# Side-chain changes in a minibinder for a TetR family regulator

The target is a TetR family transcriptional regulator from Actinomycetota.

Target sequence: MAVGRPREFDAEEVEGIAMKLFWEHGFDGVSVSDLTAATGVNRRSIYAEFGSKEQLFERVKRRYLAGPAGYTAEALARPTAREVAEAMVHGAAETASGDVQGCLLTRNDPGLAEFRDAAVRQLAHRFDEAVADGELSEVDTLLLARWIAAVCQGISIQARSGASCEELHAIADLALAGWPTP

Starting minibinder sequence: SDDDDYSPETTALVEELLAVIRADLSAPERLAKGLGVIKKRFGRDPVLVRIARRFLKIIIQASDQGASADELRNLLRRFIRFTREFRRRRQQ

All structures and binding effects here are computed rather than measured, so they may be mistaken.

1. Arg54Asp changes a residue in binder helix 4 that lies against target Ala77 and Arg126 and forms a salt bridge with Glu129. Relative to the starting design, the first running best, it is predicted to weaken binding greatly. No reliable bound structure emerges. Aspartate would relieve the like-charge pairing with Arg126, but it probably gives up the packing and repels Glu129.

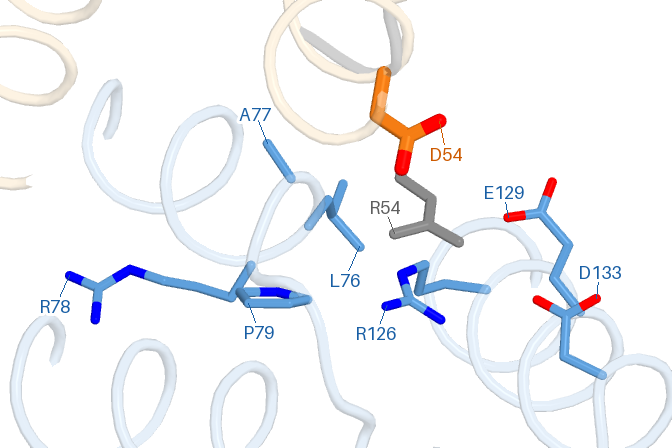
Arg54Asp is overlaid on the earlier pose near target Ala77, Arg126 and Glu129, with the old side chain gray, the new one orange and target residues blue. Here and below, any dashes link polar atoms that lie close in one sampled model; the description keeps to bonds found in a majority of the models.

2. Ile58Leu alters a helix 4 residue that rests on target Ala73 and Leu76. The change is predicted to diminish binding sharply, and the binder's placement becomes uncertain. Leucine matches isoleucine in size and is similarly hydrophobic, so the position of the branch may matter here.

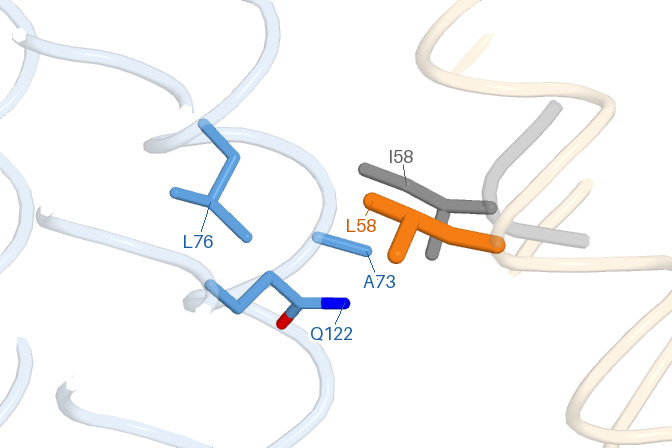
Ile58Leu is shown with target Ala73, Leu76 and Gln122.

3. Leu75Trp + Phe82Trp enlarges two helix 5 residues, which touch target Ala66 and Arg78 respectively. Together they are predicted to weaken binding severely. The new contacts cannot be assigned with confidence. Tryptophan may be too bulky at one or both sites, but this design cannot separate them.

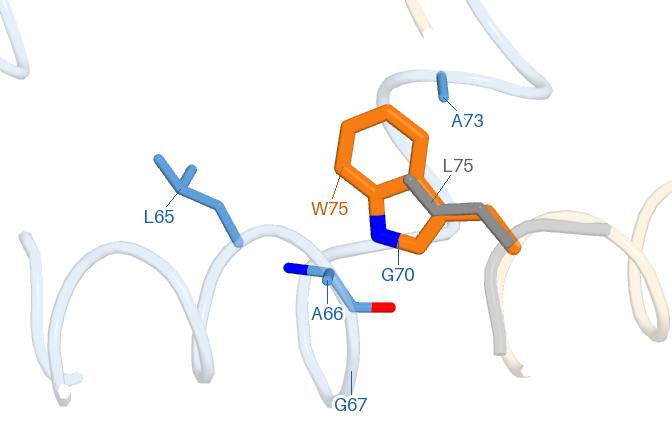
Leu75Trp is overlaid on the earlier pose beside target Ala66, Gly67 and Gly70.

4. Phe55Leu removes a helix 4 ring that covers target Ala73, Glu74 and Ala77. This is predicted to diminish binding greatly, leaving no dependable model of the complex. Small alanines leave a helix surface open to a broad, flat ring, and leucine probably covers it less well.

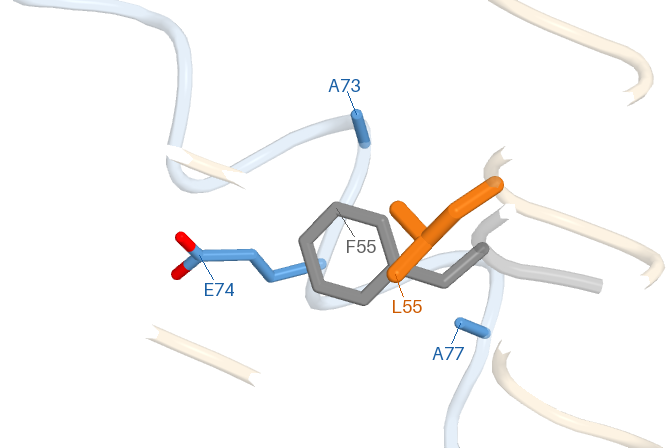
Phe55Leu is shown against target Ala73, Glu74 and Ala77.

5. Arg78Asn shortens a residue in binder helix 5 that hydrogen-bonds to the backbone of target Gly67 and lies over Gly70. It is predicted to weaken binding, though less drastically than the preceding changes. The bound arrangement is unclear, but asparagine plausibly lacks the reach to make either contact.

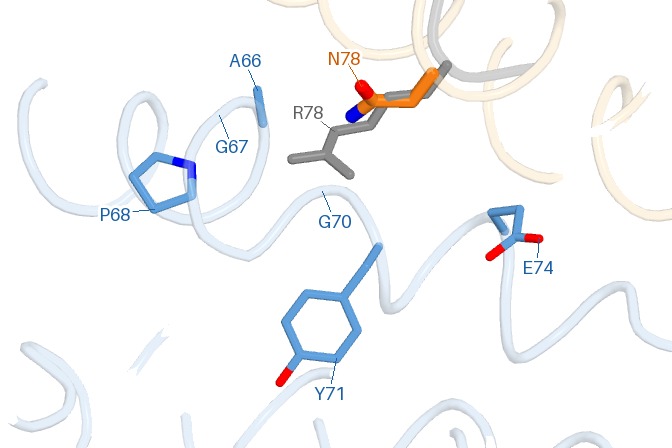
Binder Arg78Asn is shown near target Gly67, Gly70, Tyr71 and Glu74.

6. Arg54Lys + Phe82Lys replaces both the arginine that pairs with target Glu129 and the ring that meets target Arg78. The pair is predicted to diminish binding steeply, and the binder finds no convincing position. Lysine keeps the charge at 54 but lacks arginine's flat tip, while at 82 it would bring a positive charge close to another. Either could be responsible.

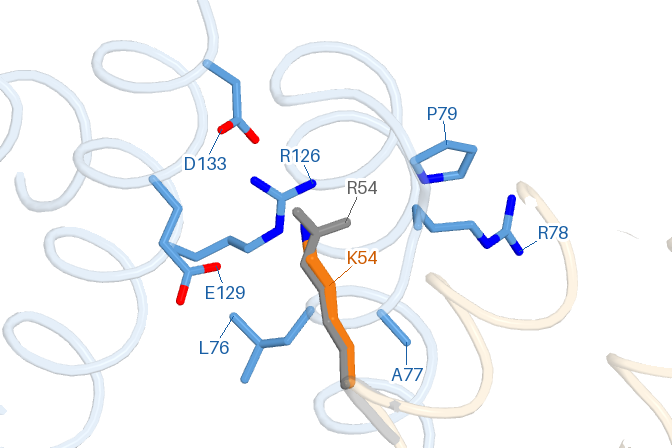
Arg54Lys is overlaid on the earlier pose among target Ala77, Arg126, Glu129 and Asp133.

7. Phe55Val + Gln65Tyr changes two helix 4 residues: Phe55 spans target Ala73, Glu74 and Ala77, while Gln65 only grazes target Arg62. The combination is predicted to weaken binding by a wide margin. Its contacts are too uncertain to read. Loss of the ring at 55 would fit design 4, although the tyrosine may also contribute.

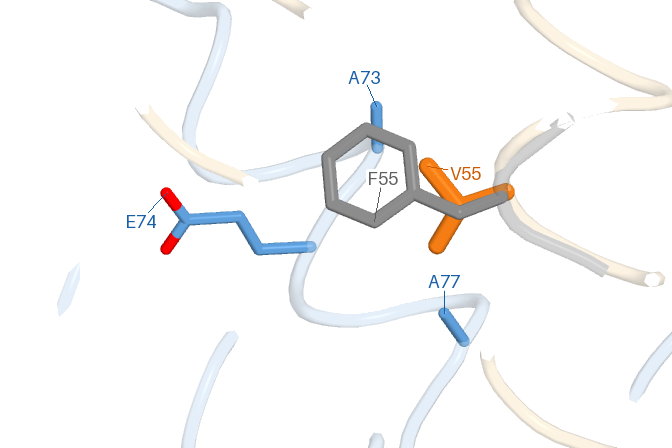
Phe55Val is overlaid on the earlier pose facing target Ala73, Glu74 and Ala77.

8. Ile58Gln puts a polar side chain where isoleucine meets target Ala73 and Leu76. It is predicted to diminish binding heavily, with no trustworthy pose. An amide probably finds few hydrogen-bond partners on this nonpolar patch, though the leucine result suggests that shape matters as well as polarity.

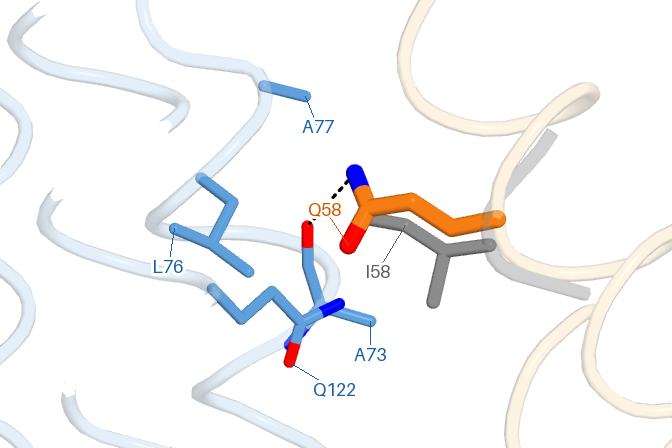
Ile58Gln is shown beside target Ala73, Leu76 and Ala77.

9. Val47Trp enlarges a helix 4 residue that sits against target Pro79. The change is predicted to weaken binding greatly, and the complex cannot be modelled reliably. Aromatic rings often stack well on proline, but this site may lack room for tryptophan. The starting design is still the running best.

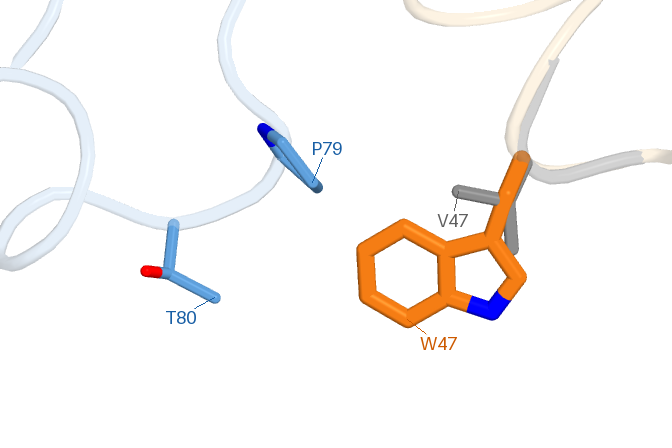
Val47Trp is overlaid on the earlier pose next to target Pro79 and Thr80.

10. Glu71Asp shortens a helix 5 residue that contacts target Arg63 and Ala66, hydrogen-bonds to the Arg63 backbone and lies near the like-charged Glu15. This is predicted to strengthen binding greatly, and the design becomes the running best. Asp71 still packs against Arg63 and Ala66, but the hydrogen bond is gone and its acidic neighbor is now target Glu12. The shorter side chain may let the helix settle more comfortably, although the contacts alone do not explain so large a gain.

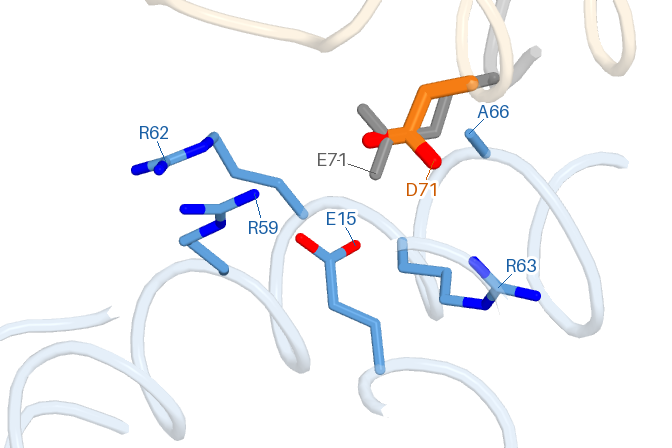
Glu71Asp is shown with target Glu15, Arg63 and Ala66.

11. With Asp71 carried forward, Ile58Met replaces the branched residue on target Ala73 and Leu76 with a flexible one. It is predicted to diminish binding sharply. Methionine touches the same residues, while binder Arg54 loses a hydrogen bond that it makes to the target Arg78 backbone in the running best. Taken with leucine and glutamine, the result suggests that this site prefers isoleucine's compact shape, branched close to the backbone.

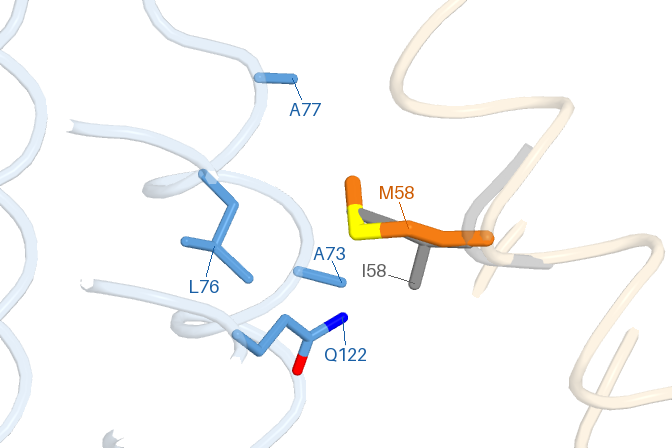
Ile58Met is shown near target Ala73, Leu76 and Gln122.

12. Ala67Ser adds a hydroxyl to a binder loop residue that only brushes target Arg62. Binding is predicted to stay about the same, and the change is not kept. Serine's contact is just as marginal, which probably explains the lack of effect. Elsewhere, binder Arg54 trades its hydrogen bond to the target Arg78 backbone for a salt bridge with target Asp133, so losing that bond is unlikely to explain design 11 alone.

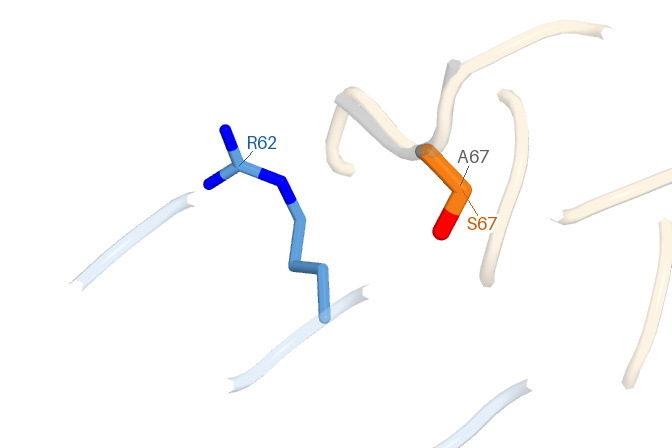
Ala67Ser is shown beside target Arg62.

13. Ile51Ser + Phe86Leu changes both interface helices: Ile51 leans on target Ala77 and Pro79, and Phe86 scarcely reaches Pro79. The pair is predicted to boost binding greatly, and both changes join Asp71 in the running best. Ser51 hydrogen-bonds to the Ala77 backbone, and Leu86 fits against Pro79. Binder Val47 regains contact with Pro79 and Phe82 reaches Ala77, while Arg54 loses its bond to the target Arg78 backbone. Smaller side chains may allow a closer fit around the target loop, but neither change can be credited alone.

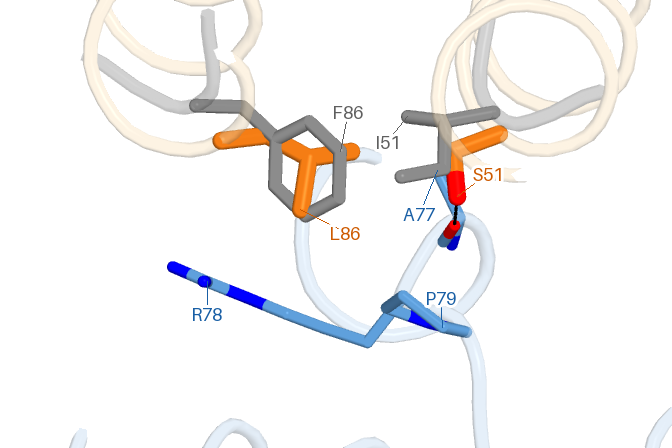
Ile51Ser + Phe86Leu is shown around target Ala77, Arg78 and Pro79.

14. Lys57Glu + Phe82Tyr reverses a helix 4 charge that has no lasting target contact and adds a hydroxyl to the ring now touching target Glu74, Ala77 and Arg78. These changes are predicted to weaken binding severely. Tyr82 loses Ala77, binder Phe55 loses Glu74 and Ala77, and Asp71 loses target Arg63, although Leu75 picks up target Gly70. The hydroxyl may nudge the interface out of register, but an effect of the charge reversal cannot be excluded.

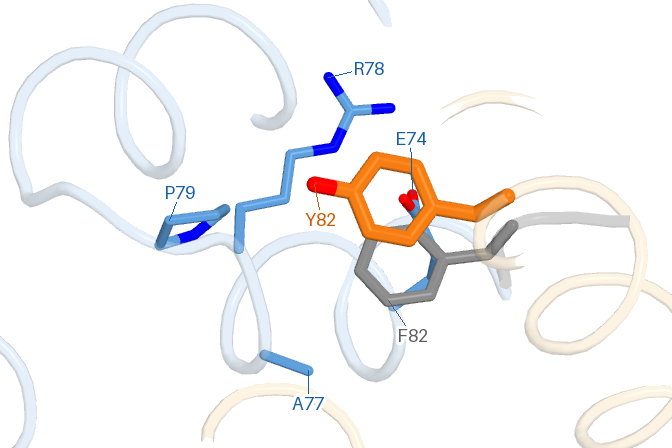
Phe82Tyr is shown with target Glu74, Ala77 and Arg78.

15. Arg89Glu reverses the charge of a helix 5 residue that forms a salt bridge with target Glu83 and lies near target Arg78. It is predicted to leave binding essentially unchanged, so the running best keeps arginine. Glu89 pairs with target Arg78 and sits near the like-charged Glu83. Each version has an attraction and a repulsion, which probably makes the swap an even trade.

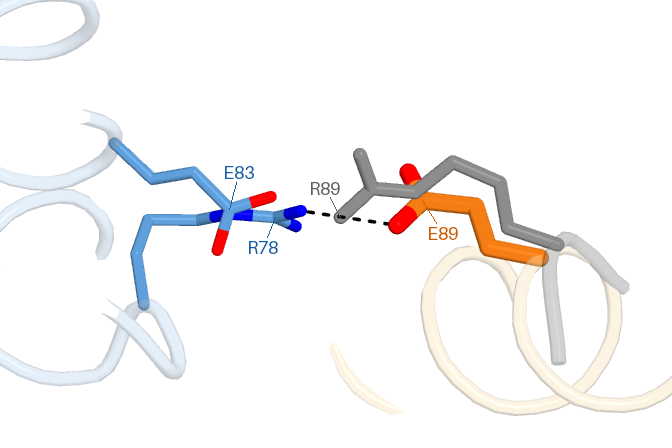
Arg89Glu is shown near target Arg78 and Glu83.

16. Phe82Val removes the helix 5 ring that lies across target Glu74, Ala77 and Arg78. The change is predicted to diminish binding and is not kept. Valine retains only the Glu74 contact, probably because it is too short to span the patch. Like tyrosine, it misses Ala77, which hints that this contact matters.

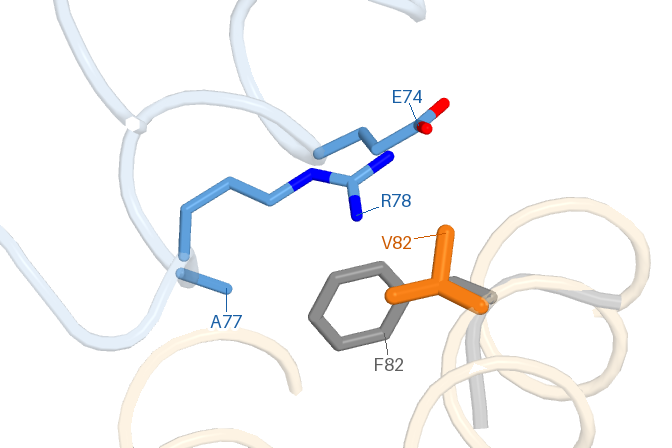
Phe82Val is shown facing target Glu74, Ala77 and Arg78.

The best design overall is design 13, which carries Ile51Ser + Glu71Asp + Phe86Leu. It is predicted to bind far more strongly than the starting design, and its interface is modelled with confidence.

Final sequence: SDDDDYSPETTALVEELLAVIRADLSAPERLAKGLGVIKKRFGRDPVLVRSARRFLKIIIQASDQGASADDLRNLLRRFIRFTRELRRRRQQ

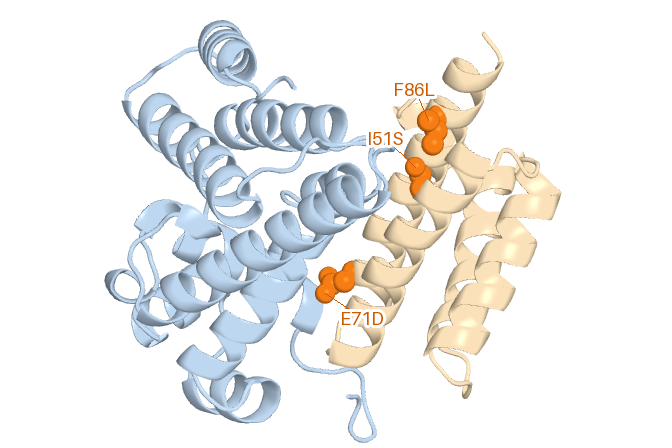
The whole final complex is shown with the target pale blue, the binder pale orange and the side chains of Ile51Ser + Glu71Asp + Phe86Leu as orange spheres.

The predictions favor a binder that closely covers the small residues of the target helix, Ala66, Gly70, Ala73 and Ala77, and fits around the following loop at Pro79. On binder helix 4, this calls for isoleucine at 58, a phenylalanine ring at 55 and an arginine at 54 that reaches target Glu129. On helix 5, they favor phenylalanine at 82 and the shorter aspartate over glutamate at 71. They also favor a long arginine at binder position 78, which in the final model lies along target Gly70 and Tyr71 and forms a salt bridge with Glu74.

Around target Ala77 and Pro79, the predictions prefer modest side chains: valine at 47, with serine at 51 and leucine at 86 taken as a pair. Binder positions 67 and 89 tolerate the alternatives tried. The changes to avoid are an acid at 54, tryptophan at 47, smaller residues at 55, 78 or 82, and even conservative replacements at 58. Extra bulk at 75 or 82 and lysine at 54 or 82 also look unfavorable, though that evidence comes only from combined changes.